# Nanobody CDR3 mutations against ribosomal protein uL24

The starting design, a nanobody (VHH), had no well-defined position on its target, bacterial large ribosomal subunit protein uL24, and served as the initial lead. All structures and changes in binding were computed, not measured. Numbering is sequential along each chain, and every mutation lay in the binder's CDR3 loop.

Target: MNKIRKGDTVAVMKGKDKGKKGKVLHVMPETGKVLVEGINFVKKHQRKTRQDQQEAGIVQVERPMSAANLMVVCKNCQVPARVGFTVLKDQTKARICKKCNEPF

Starting design: QVQLQESGGGLVQAGGSLRLSCAASGSIASKSTMGWYRQAPGKQRELLASITSDLRATYADSVKDRFTISRDNAKNTVYLQINSLKPEDTAVYYCNSRYINDYGNLVHYWGQGTQVTVSS

This is the structural model for those sequences.
């Protein structure tokens, strides 16, 4: 069961983007990385000339970052909180906010 | 690679309508999420609407009652119908294509923009 899921709002807890928040666009469980909208901008070079830039705009790239540097923002508490799990009556697992004990 | 060409901007009186078009070309255009942004002088670029390749649309709250995004996948063209225009809608309107590549990076392509000017 993944702690961070597509559609979550997450806060960056360390690194150059510390303190920023963004929406999770993609989760990569094999590498432990998460693509977060608006976070981890880098410039990607595709060539040495201006060919790609003559007719279209500037290419901007956002890279996935380590899930270890992120915390899910609880929509009930409105703060970053640790993710716990509970078993519901139908035997499925649900994520809970460890701060307020409400479902995410 | 994605190349984007906006059209359909112009001068219009308040209360009027325009239909913006963005023709997309390139090897991944049909798989990209397409969007419309605008930027007024002195302001930050803001997202207005986006539409996925399977035609799911999302709108900013500020425009959801007046703007409609649509997409023709056969032509790789996205449209923005902008109705009930107000002078505060005056801005350069940009087409955006975004795609998560094989490395997991979110890659954005931008058009050059088309000017919309709304006179009172």
């Amino acid at each position: 069961m993944n702690k961070i899921r597509k559609g979550d709002t997450v806060a960056v807890m360390k690194g150059k983007d510390k303190g920023k928040k963004g929406k999770v666009l993609h989760v990569m469980p094999e590498t432990g990385k998460v693509l977060v909208e608006g976070i981890n901008f880098v410039k990607k070079h595709q060539r040495k000339t201006r060919q790609d830039q003559q007719e279209a705009g500037i290419v901007q790239v956002e890279r996935p970052m380590s899930a270890a540097n992120l915390m899910v923002v609880c929509k009930n508490c409105q703060v970053p909180a640790r993710v716990g799990f509970t078993v519901l009556k139908d035997q499925t697992k649900a994520r809970i906010c460890k701060k307020c004990n409400e479902p995410f | 690679q994605v190349q984007l060409q906006e059209s359909g901007g112009g001068l219009v009186q308040a209360g009027g309508s325009l239909r913006l078009s963005c023709a997309a070309s390139g090897s991944i255009a049909s798989k990209s999420t397409m969007g419309w942004y605008r930027q007024a002088p002195g302001k930050q670029r803001e997202l207005l609407a986006s539409i996925t390749s399977d035609l799911r649309a999302t709108y900013a709250d500020s425009v959801k009652d007046r703007f409609t995004i649509s997409r023709d996948n056969a032509k790789n063209t996205v449209y923005l119908q902008i109705n009930s225009l107000k002078p505060e809608d005056t801005a350069v309107y940009y087409c955006n294509s975004r795609y998560i590549n094989d490395y997991g990076n979110l890659v954005h392509y931008w058009g050059q923009g088309t000017q919309v000017t709304v006179s009172s």

## Variant 1

L106→K + Y109→W replaced two residues without defined contacts. The predicted hold on the target was looser than the current lead's. Neither the added charge nor the larger ring yielded a reliable placement.

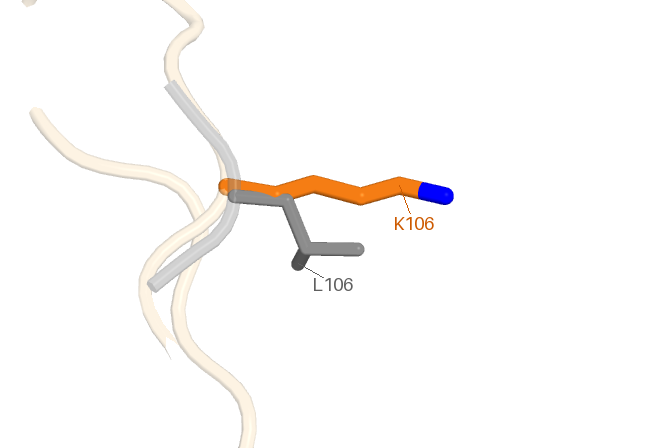
L106→K, with no target residue near enough to draw; close-ups show old side chains in gray, new ones in orange and target residues in blue. These views use one predicted model apiece and draw its polar contacts as dashes; a bond that most other predictions lack is treated as absent in the text.

## Variant 2

H108→L + Y109→L exchanged two rings, neither with a known partner, for aliphatic side chains. According to the model, this likely diminished binding. The binder remained unplaced, so no contact explained the decline.

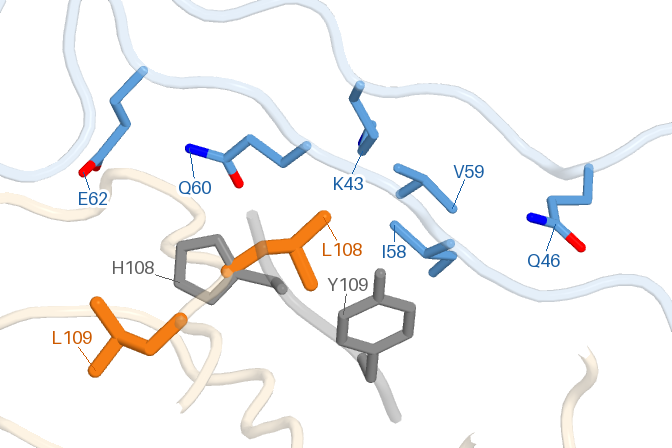
H108→L + Y109→L with target Q46, I58, V59, Q60 and E62.

## Variant 3

R98→Y + I100→V removed a positive charge and shortened a hydrophobic side chain, both without established contacts. Predicted affinity was compromised, and the binding position stayed uncertain.

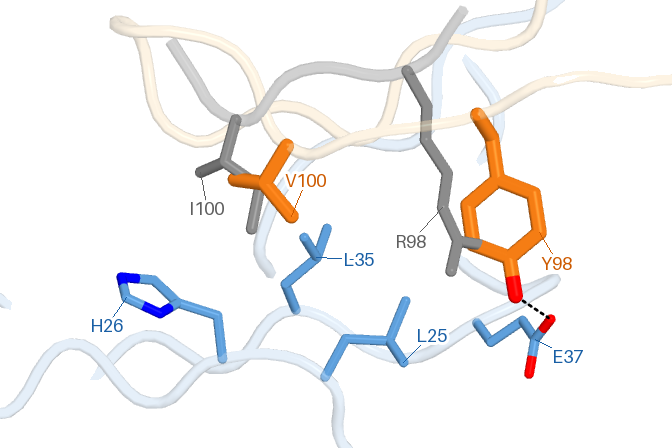
R98→Y + I100→V with target L25, H26, L35 and E37.

## Variant 4

Y103→D + H108→N put small polar groups in place of two rings with no assigned contacts. The computed verdict for binding was impairment, again without an interface to interpret.

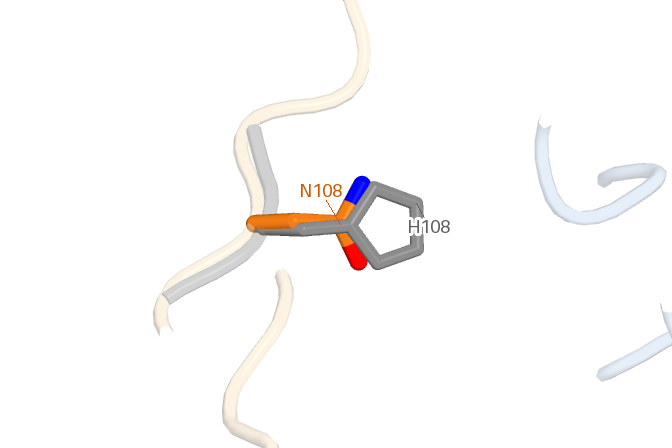
H108→N, with no target residue near enough to draw.

## Variant 5

V107→I + H108→F added hydrophobic bulk at two positions lacking known partners. Modelled engagement of the target waned. No dependable binding geometry emerged.

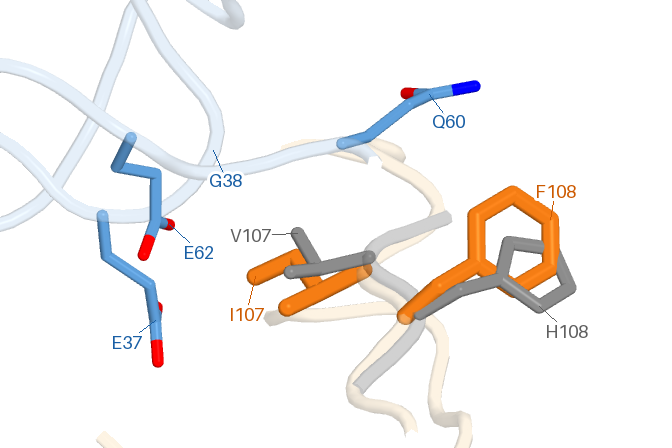
V107→I + H108→F with target E37, G38, Q60 and E62.

## Variant 6

G104→F + H108→Q replaced a flexible glycine and a histidine, neither with defined contacts. The pair was predicted to improve binding and became the current lead.

The binder now had a defined position. F104 packed against target H26 and M28, while Q108 formed a backbone-to-backbone hydrogen bond with target Q60 and another hydrogen bond with E62. Nonpolar burial and polar pairing may both have anchored the loop.

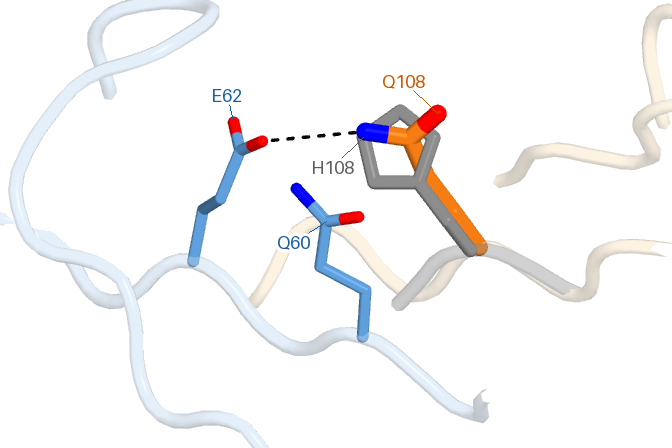
H108→Q with target Q60 and E62.

## Variant 7

R98→I + N105→W altered a salt bridge partner of target E37 and a residue resting against target V61 and R63. The predicted hold was much looser than the current lead's. The binder lost its defined position, perhaps because isoleucine cannot pair with a carboxylate or because tryptophan was too bulky.

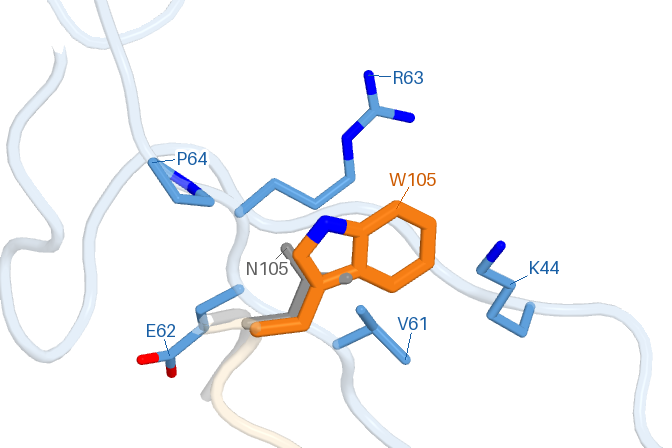
N105→W with target K44, V61, E62, R63 and P64.

## Variant 8

I100→R + L106→K changed two neighbors of target L35. Binder L106 also packed against target L25 and E62, sharing a backbone hydrogen bond with the latter. The model indicated greatly diminished binding. No reliable placement survived, plausibly because charges are costly to bury against leucines.

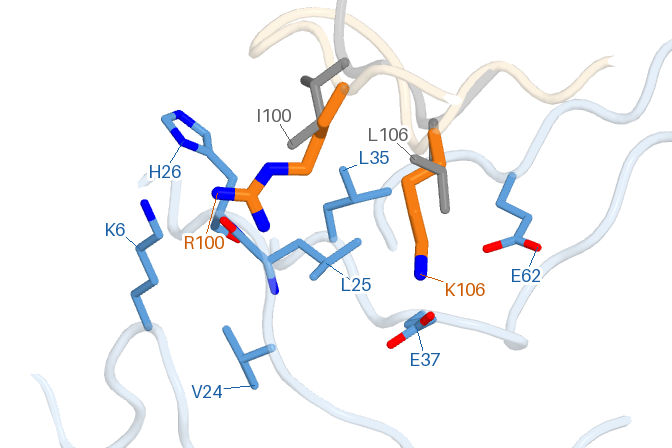
I100→R + L106→K with target L25, H26, L35, E37 and E62.

## Variant 9

F104→Y + L106→Q added polarity to the residues covering target H26 and M28, and L25, L35 and E62, respectively. Predicted affinity was severely compromised. The interface became undefined, possibly because the hydroxyl or amide shed water without gaining a partner.

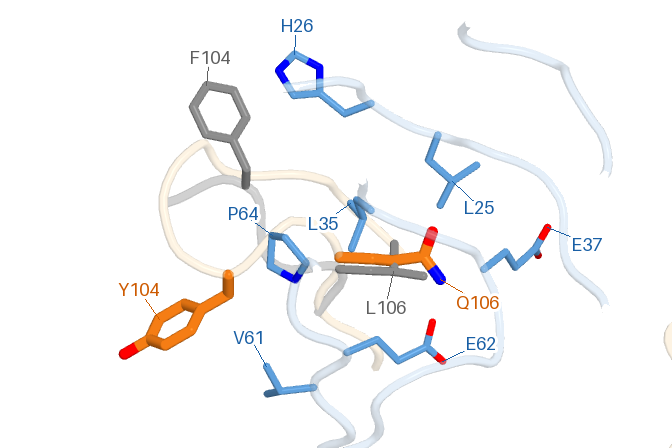
F104→Y + L106→Q with target L25, H26, L35, E62 and P64.

## Variant 10

F104→I + L106→D replaced the ring on target H26 and M28 and the leucine on target L25, L35 and E62. The computed verdict was major impairment of binding, and the binder could no longer be placed. Aspartate would suit neither the leucines nor the acidic E62, although isoleucine may also have fitted poorly.

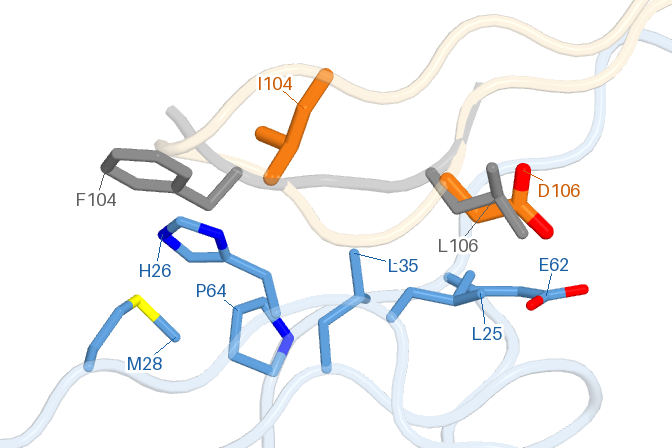
F104→I + L106→D with target L25, H26, M28, L35 and E62.

## Variant 11

F104→S + Q108→D altered the packing partner of target H26 and M28 and the hydrogen-bonding partner of target Q60 and E62. Modelled engagement waned sharply, leaving no trustworthy geometry. Serine offers little nonpolar surface, and aspartate could repel E62.

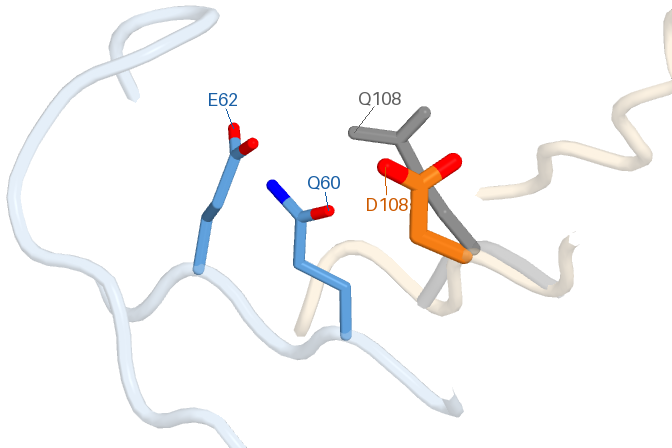
Q108→D with target Q60 and E62.

## Variant 12

I100→M + F104→P replaced residues lying against target L35 and against H26 and M28, respectively. The pair was predicted to improve binding greatly and became the current lead.

M100 reached target L25 and H26 as well as L35. P104 retained H26 and M28 and added target P64. Flexible methionine may have spread over the patch while proline stiffened the loop, but their contributions were not separated.

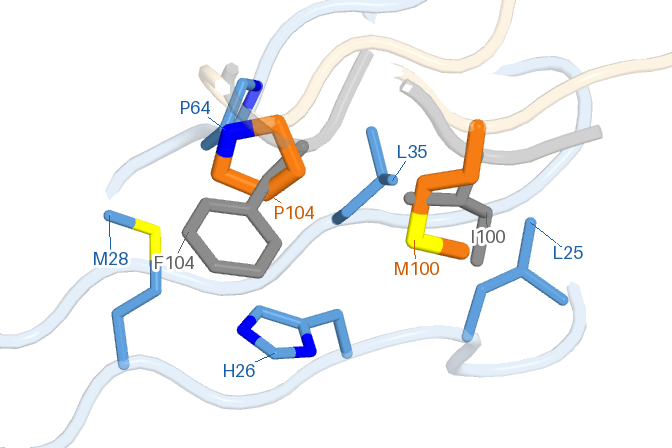
I100→M + F104→P with target L25, H26, M28, L35 and P64.

## Variant 13

R98→K + N105→Y changed the salt bridge partner of target E37 and the residue against target V61 and R63. The predicted hold was tighter, and this variant became the current lead.

K98 kept the salt bridge and also packed against E37, while Y105 extended its position's contacts to target P64. Binder P104 gained packing on target L35, and binder Q108 on target Q60. Broader burial with the charge pair intact probably explained the gain.

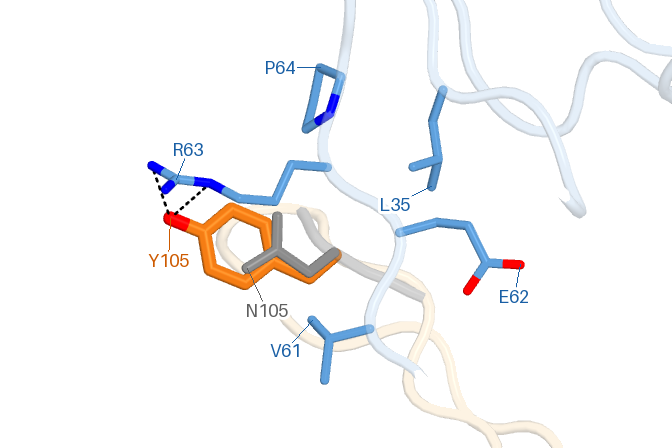
N105→Y with target L35, V61, E62, R63 and P64.

## Variant 14

Y105→S + L106→F removed the ring on target V61, R63 and P64 and enlarged the residue nestled among target L25, L35, E37 and E62. According to the model, this likely diminished binding severely. The placement became unreliable, perhaps through lost packing at 105, crowding at 106, or both.

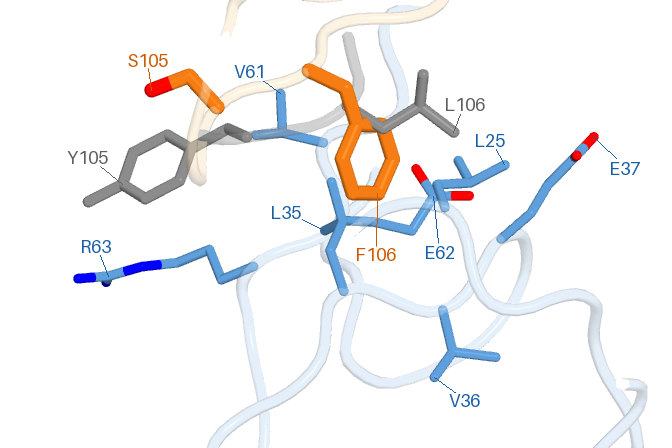
Y105→S + L106→F with target L25, L35, E37, V61, E62 and R63.

## Variant 15

K98→R + P104→L altered the partner of target E37 and the proline against target H26, M28, L35 and P64. Predicted affinity was heavily compromised, and no defined interface remained. Arginine had paired with E37 in earlier leads, which hinted that proline's shape mattered, although neither mutation was tested alone.

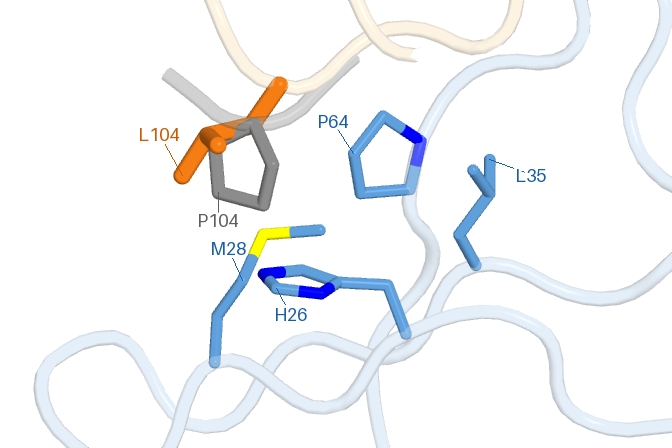
P104→L with target H26, M28, L35 and P64.

## Variant 16

Y105→S + V107→T replaced the ring on target V61, R63 and P64 and a valine that only grazed target V59, Q60 and V61. The computed verdict for binding was impairment.

The binder stayed in place, with T107 grazing the same residues, but S105 merely brushed target L35, V61 and E62. Binder L106 lost its packing on L35, and binder Q108 its packing on Q60. Reduced burial probably explained the decline. Variant 14 shared Y105→S and fared much worse, suggesting that L106→F carried a cost of its own.

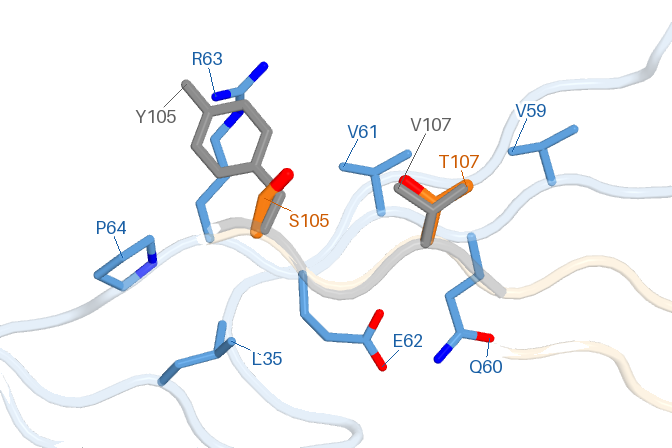
Y105→S + V107→T with target V59, Q60, V61, R63 and P64.

## Final design

Variant 13 was the best overall, carrying R98→K + I100→M + G104→P + N105→Y + H108→Q. Its predicted binding was far better than the starting design's, with moderate confidence in the interface.

Final sequence: QVQLQESGGGLVQAGGSLRLSCAASGSIASKSTMGWYRQAPGKQRELLASITSDLRATYADSVKDRFTISRDNAKNTVYLQINSLKPEDTAVYYCNSKYMNDYPYLVQYWGQGTQVTVSS

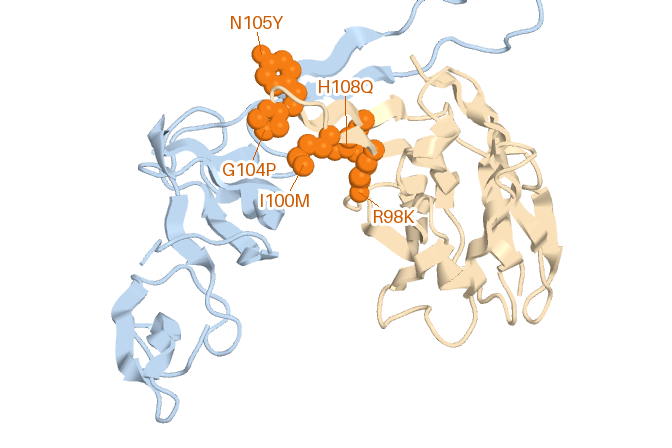
The final complex, with the target in pale blue, the binder in pale orange and side chains that differ from the start as orange spheres.

## What the target favors

The predictions favored a CDR3 that covered the target's nonpolar L25, M28, L35 and P64 with well-fitting side chains: methionine at binder position 100, proline at 104, tyrosine at 105 and leucine at 106. Polar contacts flanked this core, with a positive charge at 98 for target E37 and a neutral amide at 108 for target E62.

Binder L106, Q108 and framework W110 paired backbones with target E62, Q60 and I58, as in a β-sheet. Binder Y109 added packing on target Q46 and V59, and framework Q1, V2, Q3 and Q112 supplied peripheral hydrogen bonds.

The predictions disfavored charged, polar or bulkier residues at 106, arginine at 100, loss of the charge at 98, serine at 104 or 105, and an acid at 108. Hydrophobicity alone appeared insufficient at 104. Because mutations came in pairs, these preferences remain inferences.